Designing an antibody for a charged helical surface of uL29

How does an antibody grip a surface crowded with charges of both signs? That is the problem posed by large ribosomal subunit protein uL29 from the TACK group of archaea. Its mostly helical site mixes acidic and basic side chains with scattered hydrophobic ones, and covering a charge means paying for the water it loses.

The target sequence: MPLVRLSELREMDRKSLEDKLLELKRELFRVRVQKAVSGQLDNPSVEKELRKSIARVLTVMRERGYIKPRRRL

The starting antibody Fv: VH: EVQLVESGGGLVQPGRSLTLSCGASGFANNDLMMHWVRQAPGKGLEWVSGIEPVLQLTGYADSVKGRFIISRDNAKNSLYLHMRSLTAEDTALYYCAKESYLRSYGSYEIAYWGQGTLVTVSS VL: QSVLTQPPSVSAAPGQKVAISCSGSTSKIRHGKISWYQQFPGTAPKLLLYDNNNRPSGIPDRFSGSKSGTSATLGITGLQTGDEAVYFCSTADGANLIYLFGGGTKLTVL

Structure prediction before any mutation:
Amino acid sequence: MPLVRLSELREMDRKSLEDKLLELKRELFRVRVQKAVSGQLDNPSVEKELRKSIARVLTVMRERGYIKPRRRL
Amino acid sequence: EVQLVESGGGLVQPGRSLTLSCGASGFANNDLMMHWVRQAPGKGLEWVSGIEPVLQLTGYADSVKGRFIISRDNAKNSLYLHMRSLTAEDTALYYCAKESYLRSYGSYEIAYWGQGTLVTVSS
Amino acid sequence: QSVLTQPPSVSAAPGQKVAISCSGSTSKIRHGKISWYQQFPGTAPKLLLYDNNNRPSGIPDRFSGSKSGTSATLGITGLQTGDEAVYFCSTADGANLIYLFGGGTKLTVL
């Protein structure tokens, strides 16, 4: 089950999307710190689901023009 | 066993300062957020402040911003609330509280509570 | 002025069921995660439910949580006189590190 559904994100205004992105990035950092300190994170799906959720927020923000379209170098 | 023990409450005059302490013991790790939550006599719960130790971030309720400072001494496993410019509206039982490892991502649950320390602000 | 609104009181007879509501903005309710706390007189609050509908160990399954629209609900079935307490909902704004409690609902079992 995804941590955040695209349909829920599409109901959010700009501030709510920015706030959700910040929350998810902070939690991903905390999970990575815990993994580094303990030497393991037995549930890799948490980190993966966090990355997927961040990507979903960014997708909605790009669709609305809040951030620049992705560029290839 | 997990314990949170508050101290430092008492009777103070308006305009004065007071520092609350909370000793935490029995916890396997110290990377979870801790909080101060208060309850005025006969009233509901009011979140006062929280501190997130990994990113060293703090939050404050609007009612205490600029007057209260939360801090944590990781070596002593202690939480503090430095309260300044106290008014009668700050009279309450102050709980030390801690998040648990029960949280699923993004749930922000407070599973551990002390018994509180009473602060009375009166002339 | 609470962002989370609860009725001040509810009542029901032993053996019946009750629902306690917690209303707020879409960002706080529909898109947030709700916790519920039980408080008996003279004691610290106790975590009753977290992540909308999960029970910590030791909480019986007659306590349940749900959400619909901008309202979260604590359901209690098979009411006992020992359930008489104040119940608080709570959520957080994780981006701003702000935690919120509802005003509390006093449950009377008559």
């Amino acid at each position: 089950m995804p941590l955040v559904r695209l349909s829920e994100l599409r109901e959010m205004d700009r501030k709510s999307l920015e706030d959700k992105l910040l929350e998810l990035k902070r939690e991903l950092f905390r999970v990575r710190v815990q993994k580094a300190v303990s030497g393991q994170l037995d549930n890799p799906s948490v980190e993966k689901e966090l990355r997927k959720s961040i990507a979903r927020v960014l997708t909605v923000m790009r669709e609305r023009g809040y951030i620049k379209p992705r560029r290839r170098l | 066993e997990v314990q949170l023990v508050e101290s430092g409450g008492g009777l103070v005059q308006p305009g004065r300062s007071l520092t609350l302490s909370c000793g935490a013991s029995g916890f396997a790790n110290n990377d979870l957020m801790m909080h101060w939550v208060r309850q005025a006599p006969g009233k509901g719960l009011e979140w006062v402040s929280g501190i997130e130790p990994v990113l060293q971030l703090t939050g404050y309720a609007d009612s205490v911003k600029g007057r209260f400072i939360i801090s944590r001494d990781n070596a002593k496993n202690s939480l503090y609330l430095h309260m300044r410019s106290l008014t009668a509206e700050d009279t309450a039982l102050y709980y030390c509280a801690k998040e648990s490892y029960l949280r699923s991502y993004g749930s922000y649950e407070i599973a551990y509570w002390g018994q509180g320390t009473l602060v009375t602000v009166s002339s | 002025q609470s962002v989370l609104t609860q009725p001040p009181s509810v009542s029901a007879a032993p053996g019946q069921k009750v629902a306690i509501s917690c209303s707020g903005s879409t960002s706080k309710i529909r898109h947030g995660k709700i916790s519920w706390y039980q408080q008996f007189p003279g004691t610290a609050p106790k975590l009753l439910l977290y992540d909308n509908n999960n029970r910590p160990s030791g909480i019986p399954d007659r306590f349940s949580g749900s959400k619909s629209g901008t309202s979260a609900t604590l359901g209690i079935t098979g009411l006992q006189t020992g359930d008489e307490a104040v119940y608080f909902c709570s959520t957080a704004d994780g981006a701003n590190l702000i935690y919120l409690f509802g005003g509390g609902t006093k449950l009377t079992v008559l």

Every structure and outcome here is computed, and none is measured. Numbering is sequential along each chain.

At the start, heavy V54, L55 and L57 lie along target R26, F29, R30 and V33, while heavy E52 forms a salt bridge with target R30. The light chain meets target E11 and M12 through CDR-L1, and target D19, E23 and R26 through CDR-L3. Each design adds mutations to the best design so far, and they carry forward only if it ranks better.

What do heavy L55T and light N96Y do?

Result: Predicted affinity is about unchanged. Light Y96 gains a hydrogen bond to target D19 and rests against target L22, while heavy T55 trades target R26 for R30. Light G94 loses its backbone hydrogen bonds, so gains and losses may cancel.

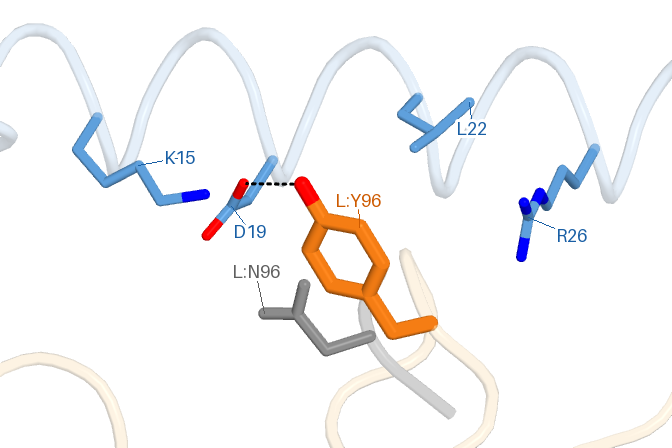
Light N96Y beside target D19 and L22, with the old side chain gray, the new one orange and target residues blue. Each close-up shows one of several predicted models, with close polar atoms joined by dashes; the discussion ignores those that don't recur across predictions.

How about heavy D31I with light H31F?

Result: This design comes out ahead in the prediction, and both mutations stay. Where the aspartate only grazes the target, heavy I31 lies against target Q34 and makes a backbone hydrogen bond to target R30, which also gains a salt bridge with heavy E99. Light F31 covers target E11 and M12 as the histidine does, but its less polar ring may suit methionine better.

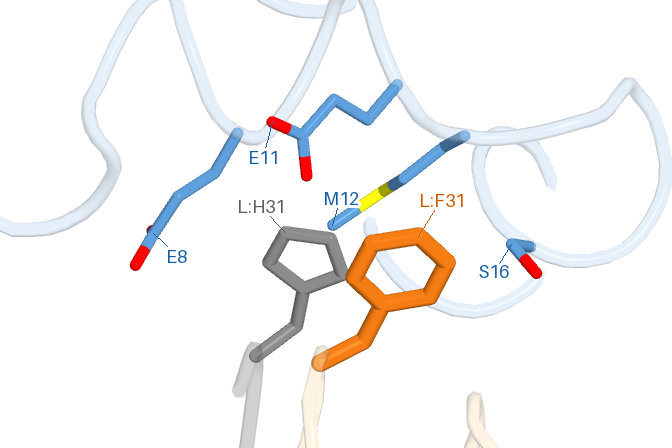
Light H31F near target E11 and M12.

What happens with light F31I and light A95G?

Result: Predicted affinity falls sharply. No reliable pose emerges, so the new contacts are unknown. Losing the ring beside target M12 could hurt, as could loosening the backbone that hydrogen bonds to target R26.

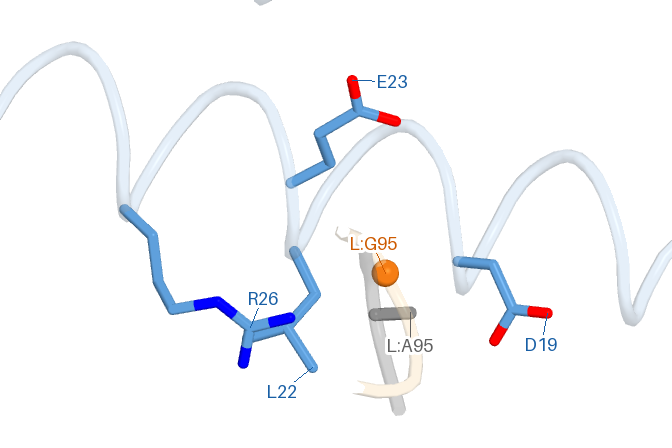
Light A95G with target D19, E23 and R26.

Do heavy L32N and heavy Y105W make a difference?

Result: The design ranks about the same, so neither is kept. The larger ring of heavy W105 adds target L50 to its contacts with L3 and V46. Heavy N32 has no stable partner, and the salt bridge from heavy E99 to target R30 disappears, perhaps offsetting the extra packing.

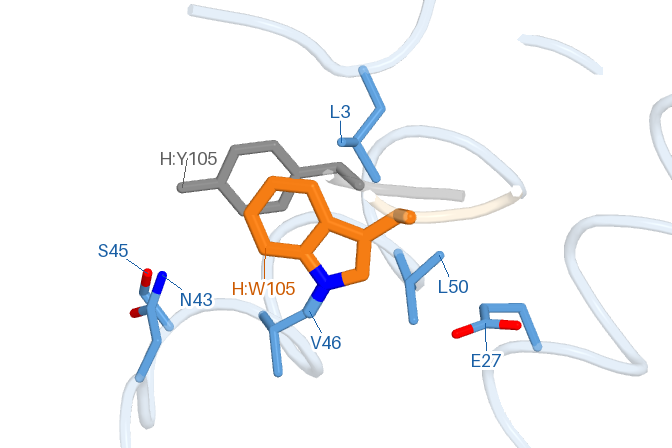
Heavy Y105W among target L3, V46 and L50.

What follows from heavy I31G and light R30P?

Result: The modelled interaction gets much weaker, and the antibody cannot be placed with confidence. Glycine removes the side chain resting on target Q34, and proline cannot replace the salt bridge to target E11. Either could also reshape its loop.

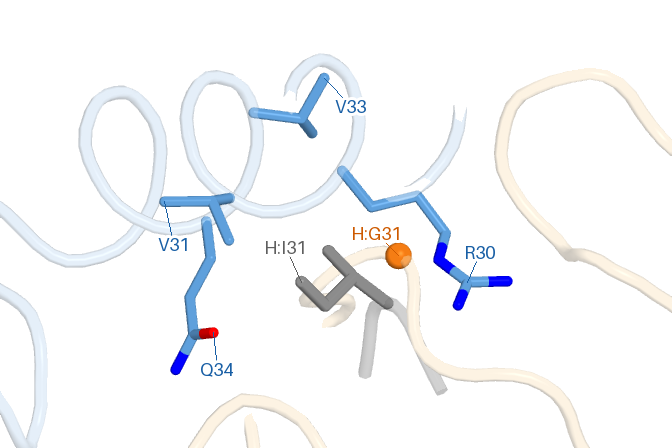
Heavy I31G next to target R30 and Q34.

How do heavy L55F and heavy G106P fare?

Result: Predicted affinity rises, making this the best design so far. Heavy F55 reaches target R26 as well as F29, the leucine's only partner at this stage. An aromatic face plausibly suits both a neighbouring ring and arginine's flat tip. Heavy P106 settles against target E27, which the glycine only brushes, and may stiffen CDR-H3.

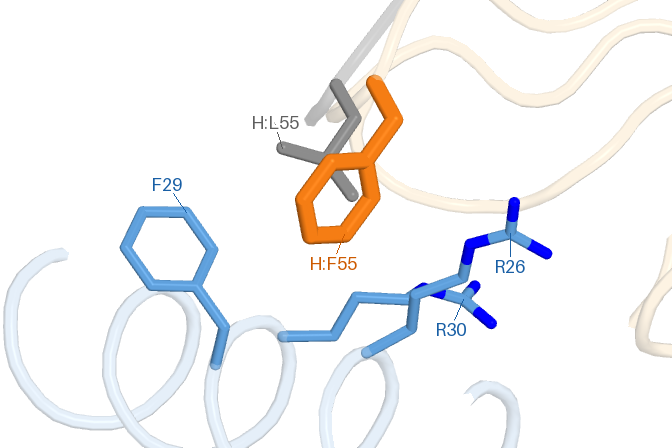
Heavy L55F with target R26, F29 and R30.

What about heavy F55E with light F31K?

Result: This pair ranks far worse and yields no trustworthy pose. Both rings give way to charged side chains. Although target R26 and E11 offer opposite charges nearby, these probably cannot repay the lost packing on target F29 and M12.

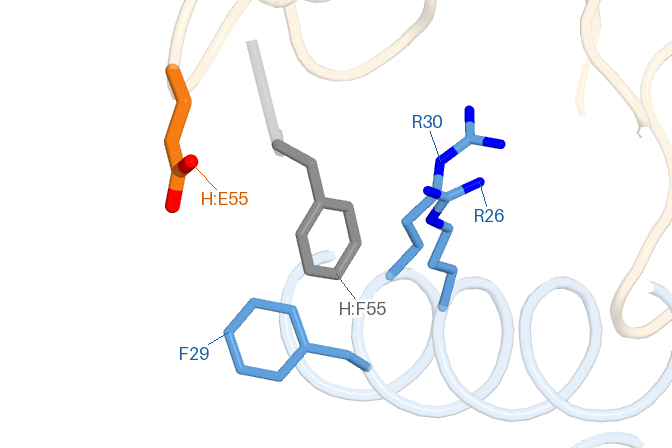
Heavy F55E laid onto the earlier design's pose, near target R26 and F29.

What do heavy V54L and light G94K bring?

Result: The modelled interaction gets stronger, and both are carried forward. The longer heavy L54 reaches target V33 in addition to F29 and R30. Light K94 lies against target E23 and makes a backbone hydrogen bond to target R26, where the glycine has only faint contact. Its charge may suit this acidic neighbour, though no salt bridge appears. The pose also shifts, rearranging contacts elsewhere, so the gain need not be local.

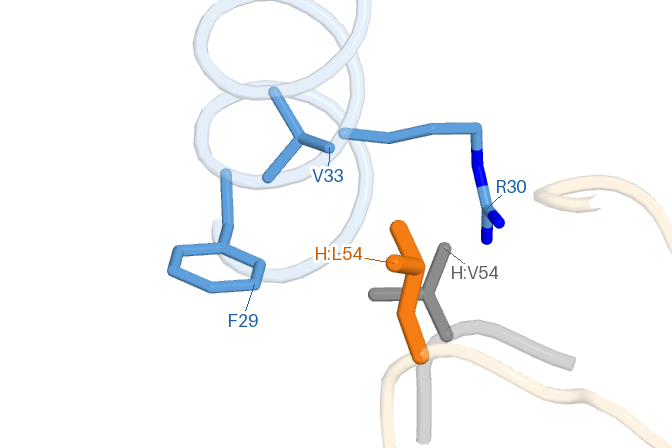
Heavy V54L alongside target F29, R30 and V33.

How does the interface respond to light G32R and light N96R?

Result: The design comes out behind in the prediction. Light R96 replaces a hydrogen bond to target D19 with a salt bridge, but also sits near target K15, whose positive charge may repel it. Light R32 finds no lasting partner, and heavy Y101 and Y105 lose target Q34.

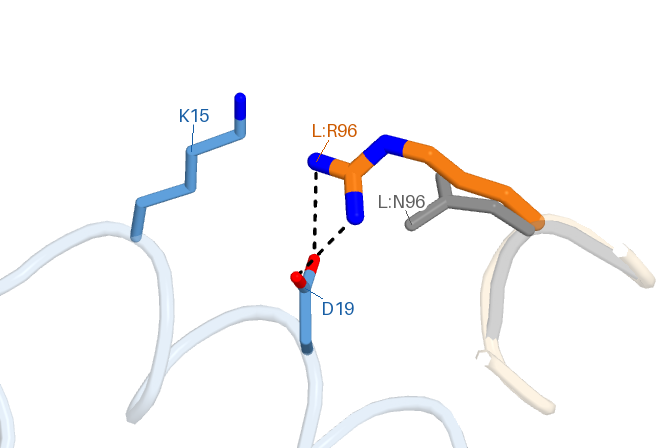
Light N96R with target K15 and D19.

What is the effect of heavy A28T and heavy L57T?

Result: Predicted affinity falls. Neither threonine holds a stable contact. The slight touch of heavy L57 on target R26 goes, as does the packing of heavy Y105 on target Q34, but these small changes do not clearly explain the drop.

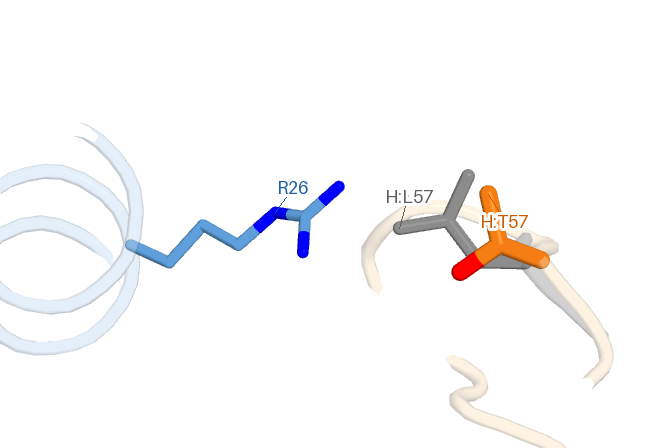
Heavy L57T near target R26.

Where do light K94R and light A95E lead?

Result: The design lands far behind in the prediction, without a dependable pose. Both original residues hydrogen bond to target R26 through their backbones. A glutamate near target D19 and E23 may be repelled and disturb that arrangement, though the bulkier arginine could contribute.

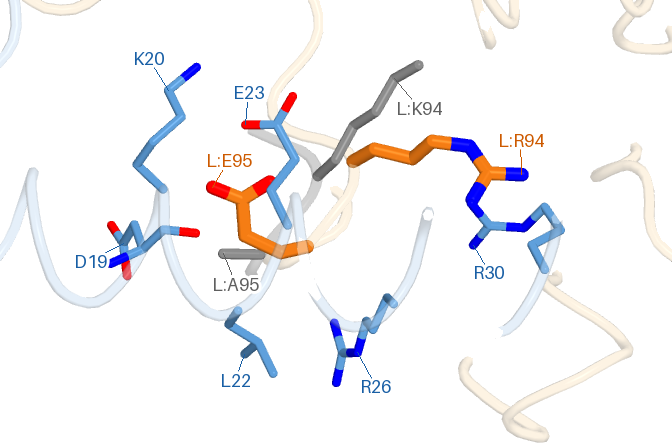
Light K94R and A95E among target D19, E23 and R26.

What comes of heavy E52D and light I29M?

Result: The modelled interaction holds roughly level, and neither is retained. The shorter heavy D52 still forms the salt bridge to target R30, suggesting that either acid serves. Light position 29 has no regular target contact before or after.

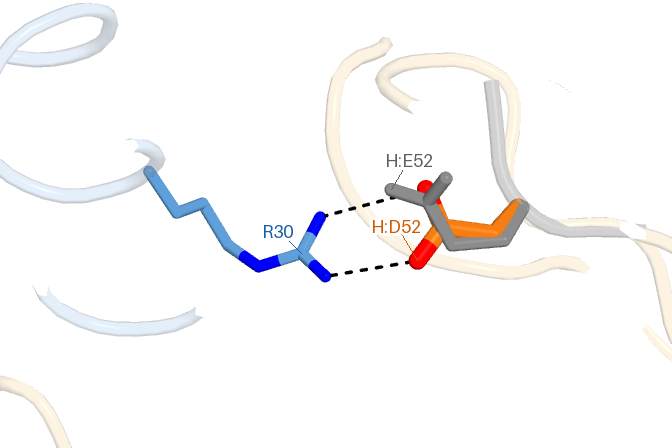
Heavy E52D beside target R30.

How about heavy N29F and light F31W?

Result: This design ranks worse. Light W31 keeps target E11 and M12, adding target E8 and a backbone hydrogen bond to target K20, while heavy F29 loses the asparagine's faint touch on target Q34. The pose shifts, separating heavy I31 and E52 from target R30 and heavy F55 from target R26. Those losses may outweigh the gains.

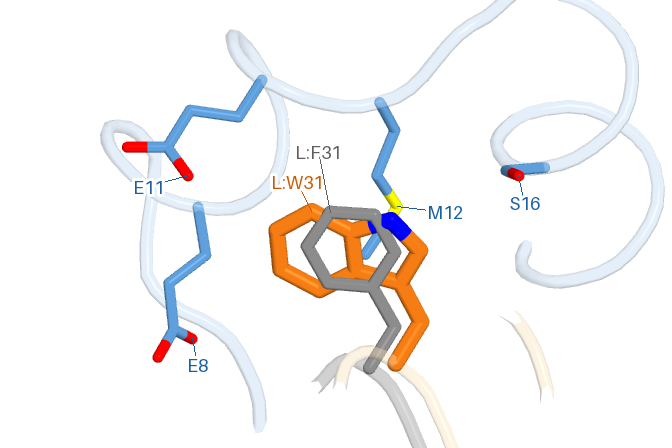
Light F31W with target E8, E11 and M12.

What if the mutations are heavy N29L and light F31L?

Result: Predicted affinity falls steeply. Heavy L29 finds target V37, but light L31 touches only target E11 and loses M12. As the pose moves, heavy E52 loses its salt bridge and heavy L54 leaves target V33. Heavy E99 pairs with target R30 instead, apparently without making up the difference.

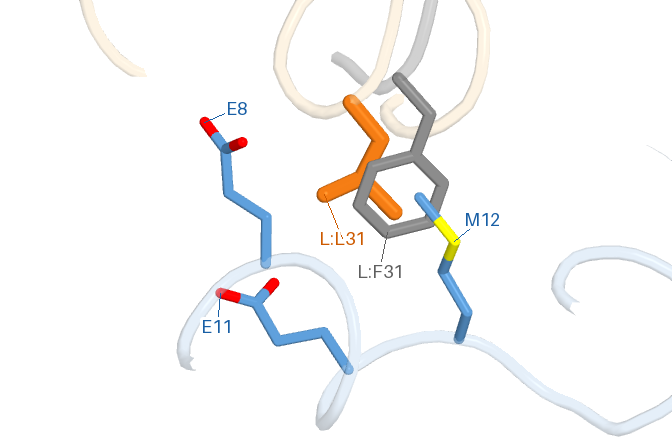
Light F31L near target E11 and M12.

What do heavy N29W and heavy Y105F do?

Result: The modelled interaction gets far weaker. Heavy W29 makes no stable contact, and heavy F105, lacking the hydroxyl, leaves target Q34 and L41 for L3. Again the pose shifts and heavy I31 and E52 lose target R30. Every replacement of heavy N29 shares this pattern, hinting that the asparagine supports its loop's shape.

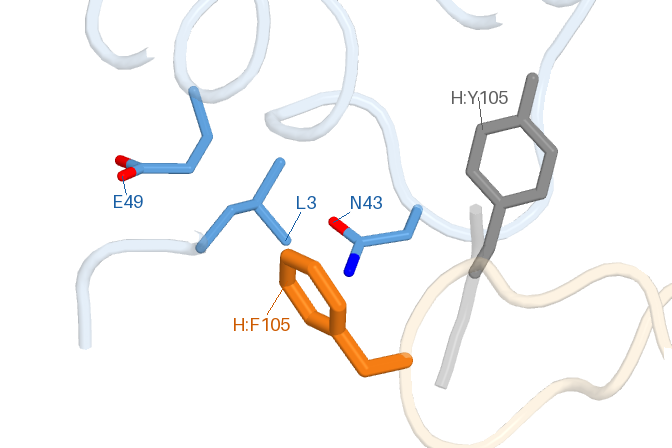
Heavy Y105F, with the old binder laid onto the new pose, near target L3, N43 and E49.

The best design overall combines heavy D31I, V54L, L55F and G106P with light H31F and G94K. It ranks far better than the start, and its predicted interface is moderately confident.

Its sequence: VH: EVQLVESGGGLVQPGRSLTLSCGASGFANNILMMHWVRQAPGKGLEWVSGIEPLFQLTGYADSVKGRFIISRDNAKNSLYLHMRSLTAEDTALYYCAKESYLRSYPSYEIAYWGQGTLVTVSS VL: QSVLTQPPSVSAAPGQKVAISCSGSTSKIRFGKISWYQQFPGTAPKLLLYDNNNRPSGIPDRFSGSKSGTSATLGITGLQTGDEAVYFCSTADKANLIYLFGGGTKLTVL

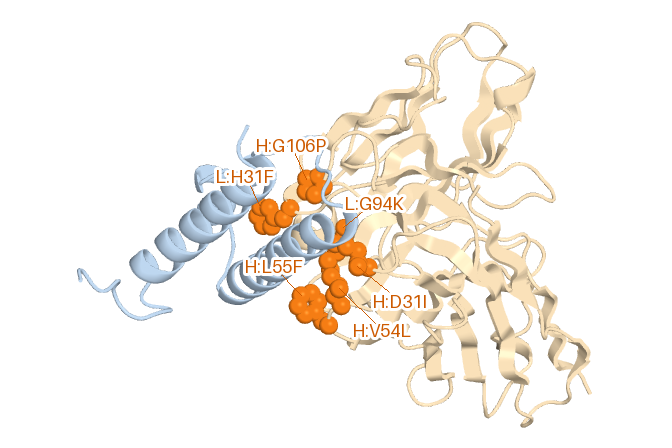
The whole final complex, with the target pale blue, the binder pale orange and side chains that differ from the start as orange spheres.

So what does this target want? Because the mutations come in pairs, each preference is an inference. The predictions favor hydrophobic side chains along the target helix from R26 to Q34: isoleucine at heavy 31, leucine at heavy 54 and phenylalanine at heavy 55. They also favor phenylalanine at light 31 over target M12, with heavy Y105 and P106 against target L41 and V46 respectively.

Around that packing, they favor an acid at heavy 52 for target R30, arginine at light 30 for target E11, and light K94 and A95 presenting their backbone to target R26. They disfavor swapping either phenylalanine for a charge, adding a charge beside a like one at light 95 or 96, and putting hydrophobic bulk at heavy 29. An extra contact appears worthwhile only when the rest of the interface can accommodate it.